Review of minibinder variants against a VapC family toxin

The target was a VapC family toxin from a type II toxin-antitoxin system of the TACK group of archaea. The binder was a helical minibinder of 67 residues.

Target sequence: MKRIFLDTYVFLAAATNTLTSIARDSMLRVKTGKSRGVIHPLIVYEVLYHWYRGRIPGFINEEEVLTYLNELFINIDLTIDIIREAVKIKIEGDRMLREAEDTSLHERKLSTCDAVTISLCRFLQIPIVTGDKDLKYVAEKLNVKVLW

Starting binder sequence: NREELKGLAKILVKRYLAYEKAGRTVKDEGQFKGFVFNSLFYIADWAFDDADVDTIAEFLKEELAKQ

In silico complex, binder last:
């Protein structure tokens, strides 16, 4: 059974009915048990934050959001080694974005959550589902596959 | 089948009203369909598609108009 990582972008796209066919299929495969969906604690932070901001419909209270995230996905704890590598990825990723051929990336920086995502997914050798251009660019430069 | 989707929409009416009573809002059509998708992801046990979401959203609007 293949593992796939679900970035915050997926949950926001679901919330606004803007999932691509690939991302929607990925979510439904996780729902039906055909794939294992992976998140980490900073994804939980971001999804819950967006829910409090009114950006994620369908959940009446915080408990429902946490139940959804904890029951449908595998929340992998972050080790010190993952975190240390994430810092290096953040520093290198910000440079990569600044130096990208696509000049629209020059003002952008890799978020802490995105750096942790790349670190974890590189360690686990699993793809990232995301439509985030910053995350996609840096992840692919570091040989982590992106699906969208 | 269309009758099953209509039945789900009737179930979702109660949830939608509870969502509003809790002080939550649906801001636009995208979020309305997002409400349907997230609710189905929570309660459906099959691989629903965009047509299912669109159909249930249509039925949900009809049911809400009766409230």
């Amino acid at each position: 059974m293949k593992r796939i990582f679900l970035d915050t972008y997926v949950f926001l796209a679901a919330a606004t009915n803007t999932l691509t066919s690939i991302a929607r299929d990925s979510m439904l495969r996780v729902k039906t048990g055909k794939s294992r969906g992976v998140i980490h604690p900073l994804i939980v932070y971001e999804v819950l934050y967006h829910w409090y901001r009114g950006r994620i419909p369908g959940f009446i209270n915080e408990e429902e959001v946490l139940t959804y995230l904890n029951e449908l996905f595998i929340n992998i704890d972050l080790t010190i080694d993952i975190i240390r590598e994430a810092v290096k990825i953040k520093i290198e990723g910000d440079r990569m974005l600044r130096e990208a051929e696509d000049t629209s990336l020059h003002e952008r920086k890799l978020s802490t959550c995105d750096a942790v995502t790349i670190s974890l997914c590189r360690f686990l050798q699993i793809p990232i589902v995301t439509g985030d251009k910053d995350l996609k660019y840096v992840a692919e430069k570091l040989n982590v596959k992106v699906l969208w | 089948n269309r009758e099953e989707l209509k039945g789900l929409a009737k179930i979702l009416v109660k949830r939608y009203l509870a969502y509003e009573k809790a002080g939550r809002t649906v801001k636009d059509e995208g979020q309305f369909k997002g409400f349907v998708f997230n609710s189905l992801f929570y309660i459906a046990d099959w691989a629903f598609d965009d047509a299912d979401v669109d159909t249930i959203a249509e039925f949900l609007k009809e049911e809400l108009a009766k409230q």

On one side of the target's site lay Ala14 to Asn17, Leu19, and a helix bearing Arg24, Met27, Leu28 and Lys31. On the other lay Trp51, a loop from Gly54 to Ile60, and a helix bearing Glu64, Thr67, Tyr68 and Leu72. The binder's second helix touched both sides, while its first helix met the loop and Glu64. All structures and outcomes described here were computed predictions, untested by experiment.

The first candidate combined F41M and F48Y and was predicted to be a better binder than the starting design. In the binder's second helix, Phe41 had rested against target Met27, Lys31, Tyr68, Leu72 and Phe73. Methionine gave up Leu72 and Phe73 but kept the rest, including a backbone hydrogen bond to Lys31. In the following binder loop, Tyr48 only grazed target Leu28, where phenylalanine had packed. Meanwhile, binder Tyr42 gained contact with target Phe59 and Glu64. A flexible methionine may have let the helix settle more favorably, but neither mutation was tested alone. Both were carried into the working design.

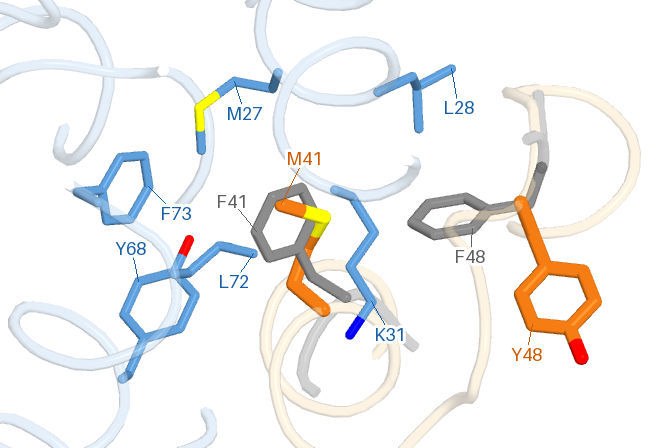
F41M and F48Y, with old side chains in gray, new ones in orange, and target Met27, Leu28, Lys31, Tyr68, Leu72 and Phe73 in blue. Here and below, any dashes link polar atoms that lie close in one sampled model; some don't hold up in repeat predictions, and the text doesn't count them.

D45W, in the loop after the binder's second helix, was computed to be unfavorable for binding. Asp45 had made no lasting contact with the target, whereas tryptophan lay against target Lys31. That added contact did not explain the decline. Aspartate may simply have suited the loop's shape or exposure to water better, and it was retained.

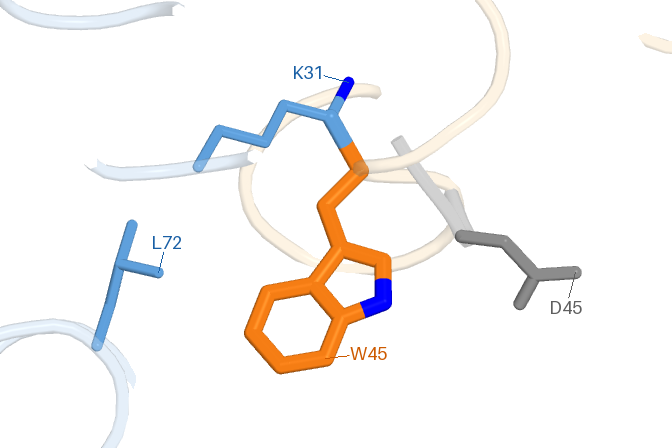
D45W with target Lys31 and Leu72.

The Y42H variant was expected to lose affinity relative to the working design. Tyr42, on the binder's second helix, had spanned target Phe59, Glu64, Thr67 and Tyr68. Histidine reached only Phe59 and Glu64, suggesting that its smaller, more polar ring covered this partly aromatic patch less well. Tyrosine stayed.

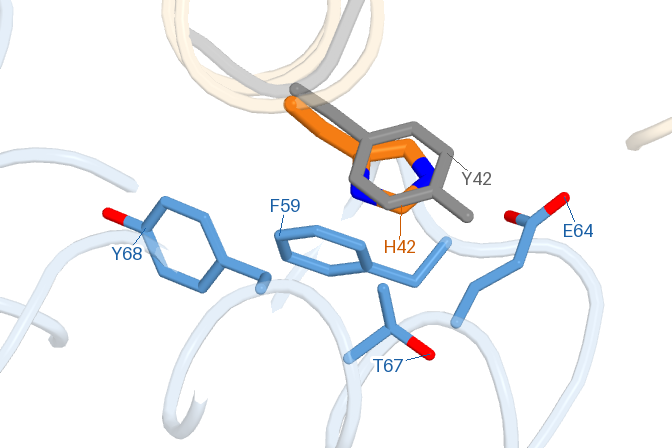
Y42H with target Phe59, Glu64, Thr67 and Tyr68.

For R15D, in the binder's first helix, the predicted verdict was an impaired binder. Arg15 had donated a hydrogen bond to the backbone of target Gly58 and formed a salt bridge with Glu64. Aspartate did neither, being short and of the same charge as glutamate. Binder Met41 also lost target Met27, and binder Tyr42 lost Glu64. New contacts from binder Ala22 to target Ile60 and from binder Tyr48 to target Lys31 apparently did not compensate, and the mutation was dropped.

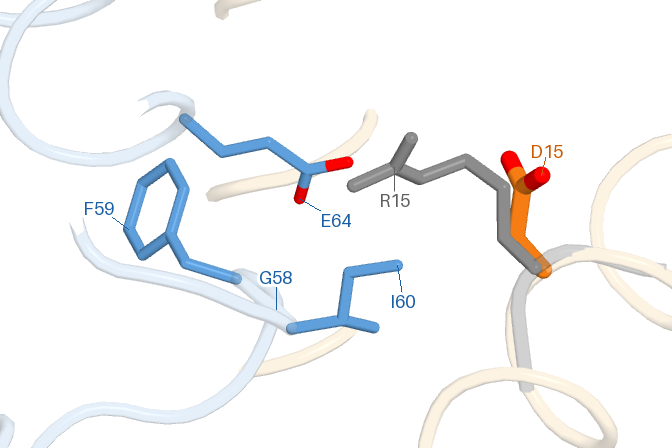
R15D with target Gly58, Phe59, Ile60 and Glu64.

With N38H in its second helix, the binder was predicted to be on par with the working design. Asn38 had hydrogen bonded to the backbone of target Pro57 and leaned on Phe59. Histidine preserved both interactions and also reached target Ala14 and Ala15, while binder Arg15 and Gln31 picked up target Ile60 and Pro57, respectively. Keeping the hydrogen bond may have mattered more than adding surface. Asparagine remained in place.

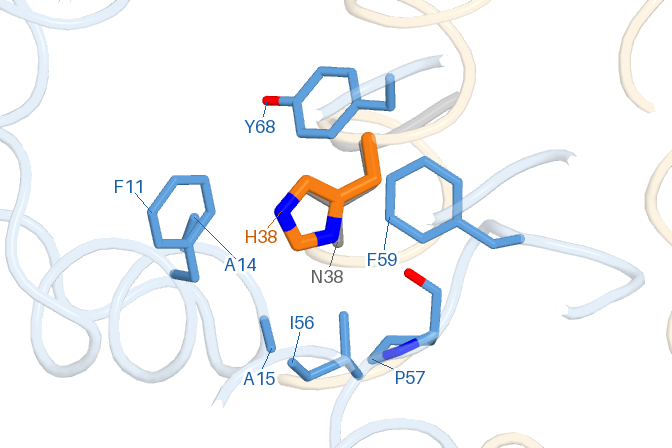
N38H among target residues including Ala14, Ala15, Pro57 and Phe59.

K27I together with F37D was modelled as highly unfavorable for binding. In the loop after the binder's first helix, isoleucine lost the hydrogen bond that Lys27 had made to the backbone of target Gly54. In the second helix, aspartate traded the packing of Phe37 against target Ala14, Leu19 and Met27 for a salt bridge with target Arg24. Binder Phe35 also lost target Pro57, and binder Met41, though it gained target Leu72, lost Met27 and its backbone bond to Lys31. A salt bridge was probably poor compensation for uncovering a hydrophobic patch, but the cost could not be divided between the mutations. Neither was kept.

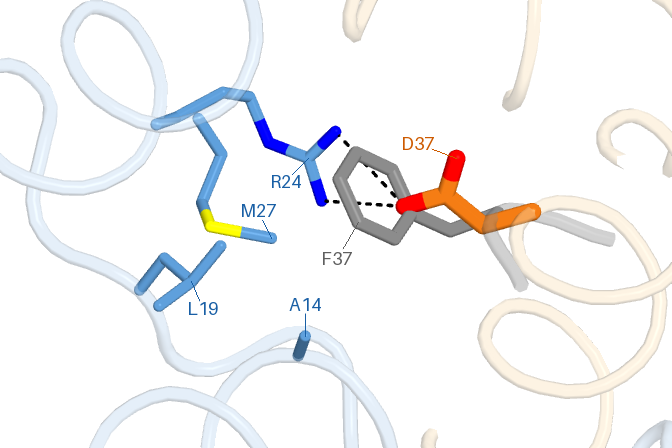
F37D with target Ala14, Leu19, Arg24 and Met27.

The R15N variant was predicted to have lower affinity than the working design and was set aside. Like aspartate, asparagine lost the links to target Gly58 and Glu64, with much the same shifts elsewhere. Because asparagine is neutral, charge repulsion alone could not account for both results. The likelier common cause was the loss of arginine's reach and positive charge.

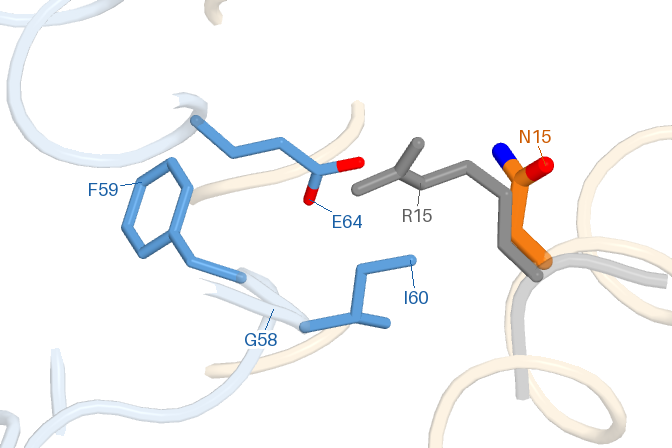
R15N with target Gly58, Phe59, Ile60 and Glu64.

The computed verdict on G34W was a severely impaired binder. Gly34, in the binder's second helix, had sat just within reach of target Ala14, Ala15 and Pro57. Tryptophan engaged target Ala14, Asn17, Leu19 and Arg24, but at its neighbors' expense. Binder Lys33 lost Asn17, and binder Phe37 exchanged Ala14 and Leu19 for target Leu28. The large ring appeared to crowd a surface that was already well occupied, and glycine was retained.

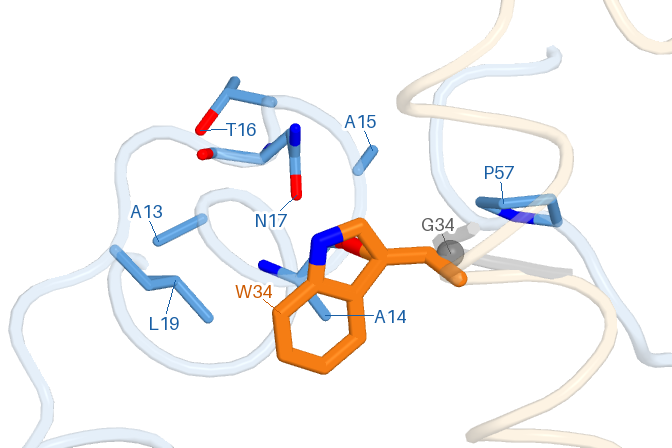
G34W among target residues including Ala14, Asn17, Leu19 and Pro57.

A47T gave a binder modelled as comparable to the working design. In the loop after the binder's second helix, Ala47 had nestled against target Leu28 and Lys31, while threonine only brushed Thr32. The lost packing seemed to contribute little, or to be easily offset. The mutation was not adopted.

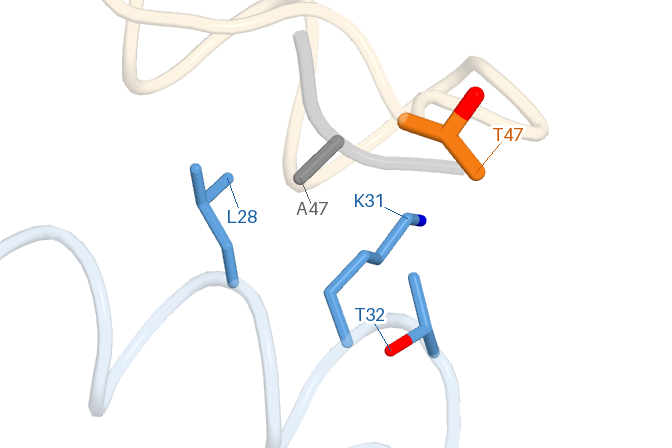
A47T with target Leu28, Lys31 and Thr32.

Pairing G30T with Y42M, both in the binder's second helix, was predicted to be unfavorable for binding. Gly30 had only skimmed target Ala15, Thr16 and Asn17, and threonine made firmer contact with Thr16. Met42 held target Phe59 and Tyr68 but let go of Glu64 and Thr67, and binder Phe35 lost target Pro57. Incomplete coverage at position 42 echoed the histidine result, although a cost from G30T could not be excluded. The working design was unchanged.

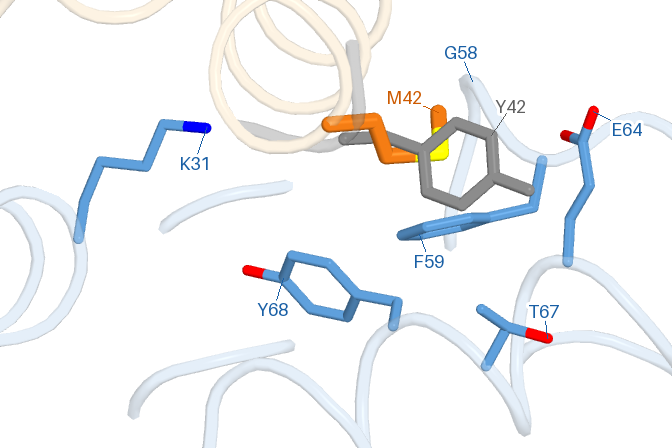
Y42M among target residues including Phe59, Glu64, Thr67 and Tyr68.

The D50K variant was expected to gain affinity for the target. Asp50, in the binder's third helix, had both packed against target Arg24 and formed a salt bridge with it. Lysine kept the packing without the salt bridge, so the contacts did not explain the gain. One possibility was that a positive charge eased repulsion in this aspartate-rich stretch of the binder, outweighing an ion pair that may have been weak. D50K joined F41M and F48Y in the working design.

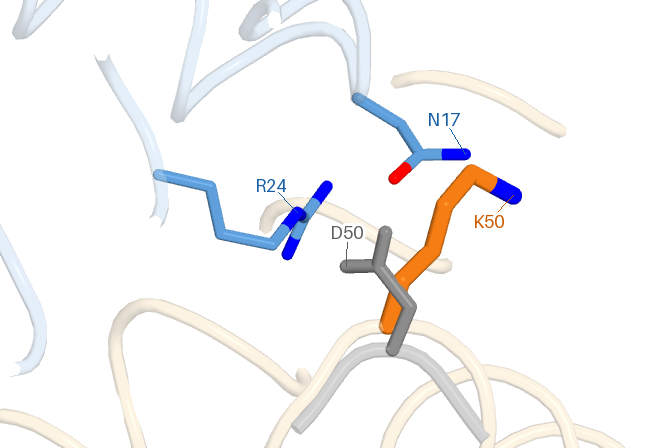
D50K with target Asn17 and Arg24.

For F37P with D49L, the prediction was a greatly impaired binder. Proline lost the hold that binder Phe37 had on target Ala14, Leu19 and Met27. At binder loop position 49, a glancing contact merely moved from target Leu28 to Lys31. Binder Met41 and Ala44 lost their backbone hydrogen bonds to target Lys31, and binder Tyr42 lost target Tyr68, despite some new packing on the target loop. Proline lacks the amide hydrogen that helps hold a helix together, so distortion of the second helix was plausible, though its effect was not isolated. Both mutations were discarded.

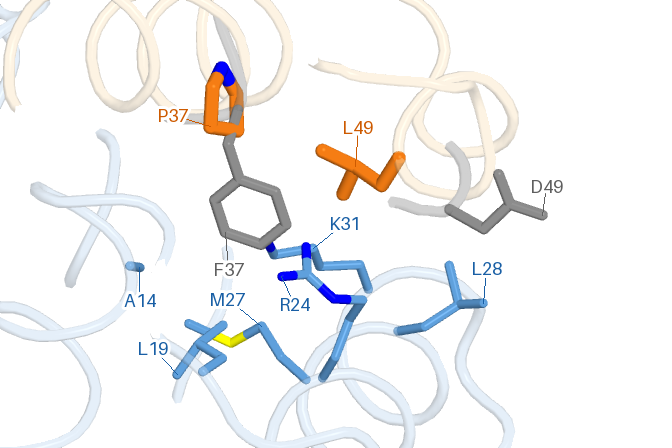
F37P and D49L with target Ala14, Leu19, Arg24, Met27, Leu28 and Lys31.

R24F, in the loop after the binder's first helix, left predicted binding level with the working design. The binder's Arg24 had lain against target Trp51 and hydrogen bonded to its backbone. Phenylalanine lost that bond but packed against Trp51 and Gly54. Binder Tyr19 withdrew from target Gly58, Phe59 and Ile60, while binder Arg15 and Ala18 took up contact with Ile60. These exchanges seemed to cancel, and arginine stayed.

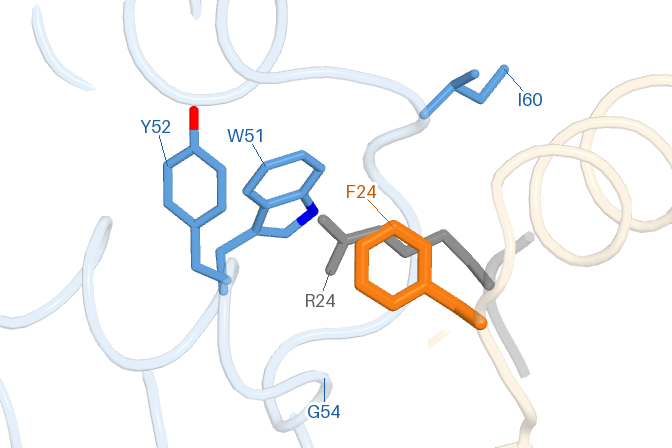
R24F in the binder with target Trp51, Tyr52, Gly54 and Ile60.

F37L combined with N38E was computed to be strongly unfavorable for binding. Binder Leu37 reached target Ala14 but no longer Leu19 or Met27. Binder Glu38 touched target Ala14, Ala15 and Phe59, and replaced the hydrogen bond to Pro57 with bonds to the backbone of Ala15 and Gly58. Binder Met41 and Ala47 also lost their packing against target Lys31, and binder Tyr19 lost target Gly58. Thinner hydrophobic coverage, the cost of partly burying a carboxylate, or both could have been responsible. Neither mutation went forward.

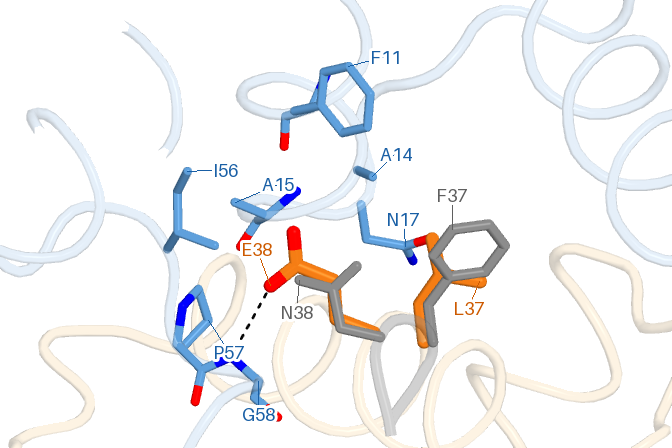
F37L and N38E among target residues including Ala14, Ala15, Pro57 and Gly58.

The G30N variant was expected to keep the affinity of the working design. Asparagine settled against target Thr16 and Asn17, which glycine had scarcely reached, and binder Gln31 gained contact with target Pro57. This end of the second helix evidently had room for a modest polar side chain but drew no clear benefit from it. Glycine was kept.

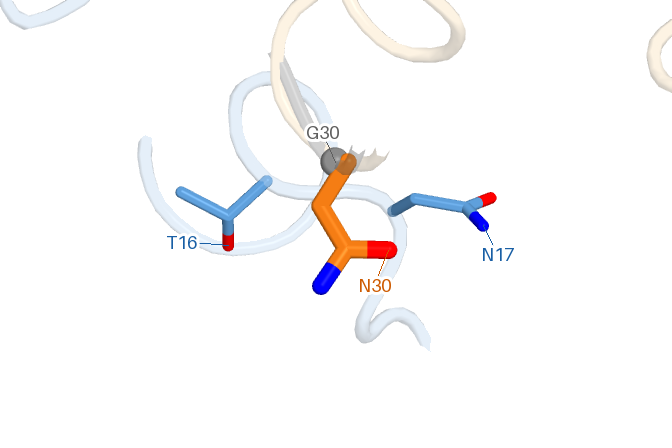
G30N with target Thr16 and Asn17.

The modelled verdict on K33T with K50W was an impaired binder. In the binder's second helix, Thr33 maintained the contact with target Asn17. In the third, Trp50 kept target Arg24 and added Leu19, and further packing appeared on the target loop. The contacts therefore offered no clear reason for the decline. Removing positive charge or placing a beta-branched residue in a helix might have contributed. Both lysines stayed.

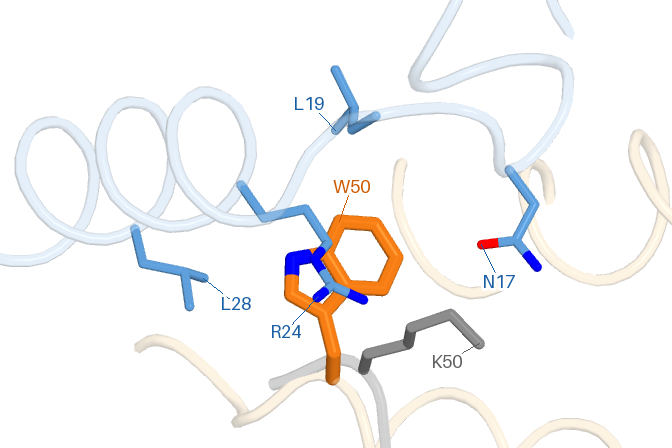
K50W with target Asn17, Leu19, Arg24 and Leu28.

L40E was predicted to make a poorer binder than the working design. At this position in the binder's second helix, leucine and glutamate alike made only marginal contact with target Lys31, so the interface showed no direct cause. Leucine may have supported the binder's own fold in a way that a charged residue could not, and it was retained.

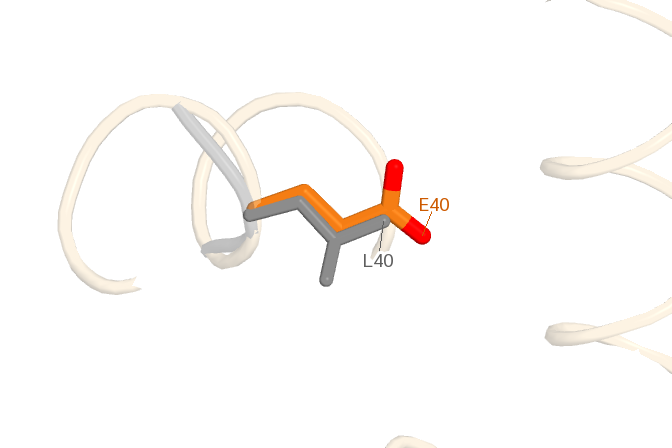
L40E, with no target residue near enough to be drawn.

Q31E, early in the binder's second helix, was computed to be neutral for binding. Gln31 had hydrogen bonded to the backbone of target Gly54. Glutamate, which lacks the amide donor, made only faint contact with that residue and with target Ala15, Thr16, Arg55 and Pro57. The bond appeared dispensable, perhaps because binder Lys27 also engaged Gly54. The mutation was not taken up.

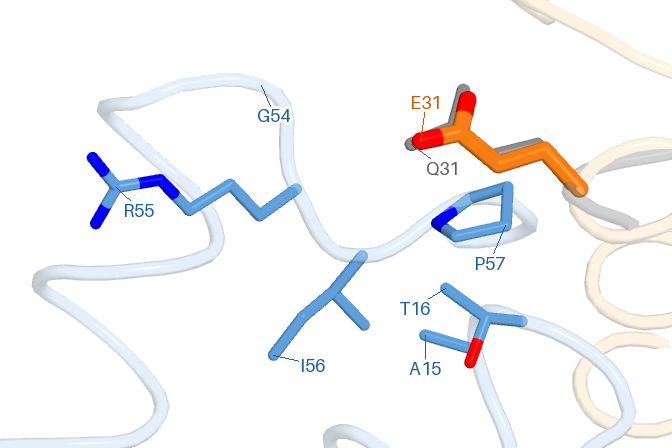
Q31E with target Ala15, Thr16 and Gly54 to Pro57.

The Y42L variant was predicted to match the working design in affinity. Leucine covered target Phe59, Glu64, Thr67 and Tyr68, as tyrosine had, while contact with target Pro57 passed from binder Phe35 to Gln31. Set beside histidine and methionine, which each covered only part of the patch, this suggested that full coverage mattered more than an aromatic ring or a hydroxyl group. Tyrosine remained.

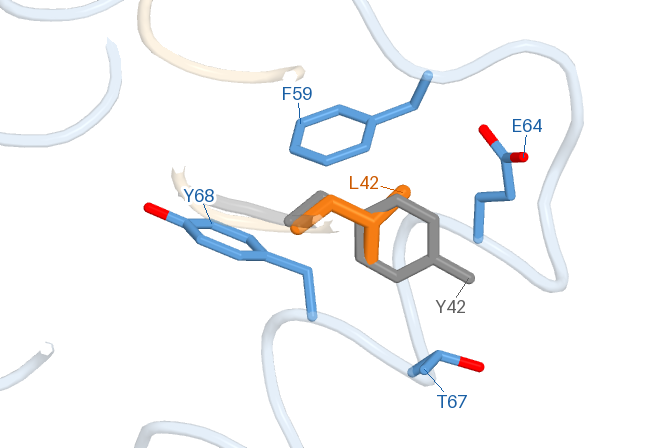
Y42L with target Phe59, Glu64, Thr67 and Tyr68.

The best design overall carried F41M, F48Y and D50K. It was predicted to be a far better binder than the starting design, and its interface was modelled with confidence.

Final binder sequence: NREELKGLAKILVKRYLAYEKAGRTVKDEGQFKGFVFNSLMYIADWAYDKADVDTIAEFLKEELAKQ

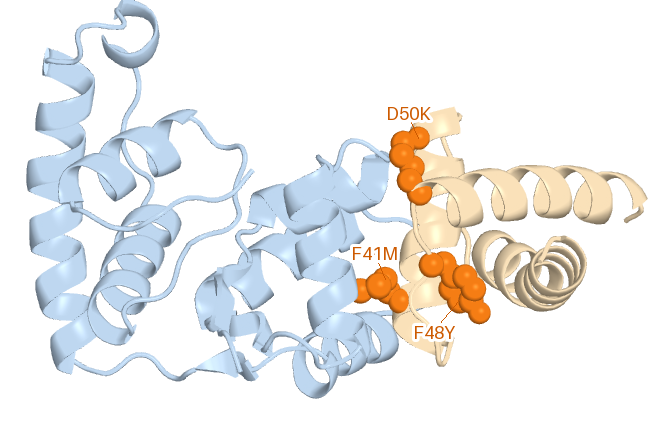
The whole final complex, with the target in pale blue, the binder in pale orange, and the side chains from F41M, F48Y and D50K as orange spheres.

Taken together, the predictions favored a second helix that covered the target's hydrophobic patches without crowding them. That meant phenylalanine at binder position 37 over target Ala14, Leu19 and Met27, although every replacement there came with another mutation. It also meant glycine rather than a bulky ring at binder position 34, and tyrosine or leucine at 42 across target Phe59, Glu64, Thr67 and Tyr68. Binder Met41 and Tyr48 were favored as a pair, with the backbones of Met41 and Ala44 bonded to target Lys31. Lysine was preferred to aspartate at binder position 50, even beside target Arg24.

Along the target loop, the predictions favored hydrogen bond donors that could reach its backbone: a long, positive arginine at binder position 15 for Gly58 and nearby Glu64, and asparagine or histidine at 38 for Pro57. The binder tolerated R24F, G30N, Q31E and A47T without gain. The predictions argued against short side chains at binder position 15, tryptophan at 34 or 45, glutamate at 40 and histidine at 42. On the evidence of paired mutations only, they also argued against aspartate, proline or leucine at 37 and glutamate at 38. They gave more support to preserving the existing packing and backbone bonds than to adding contacts with larger side chains.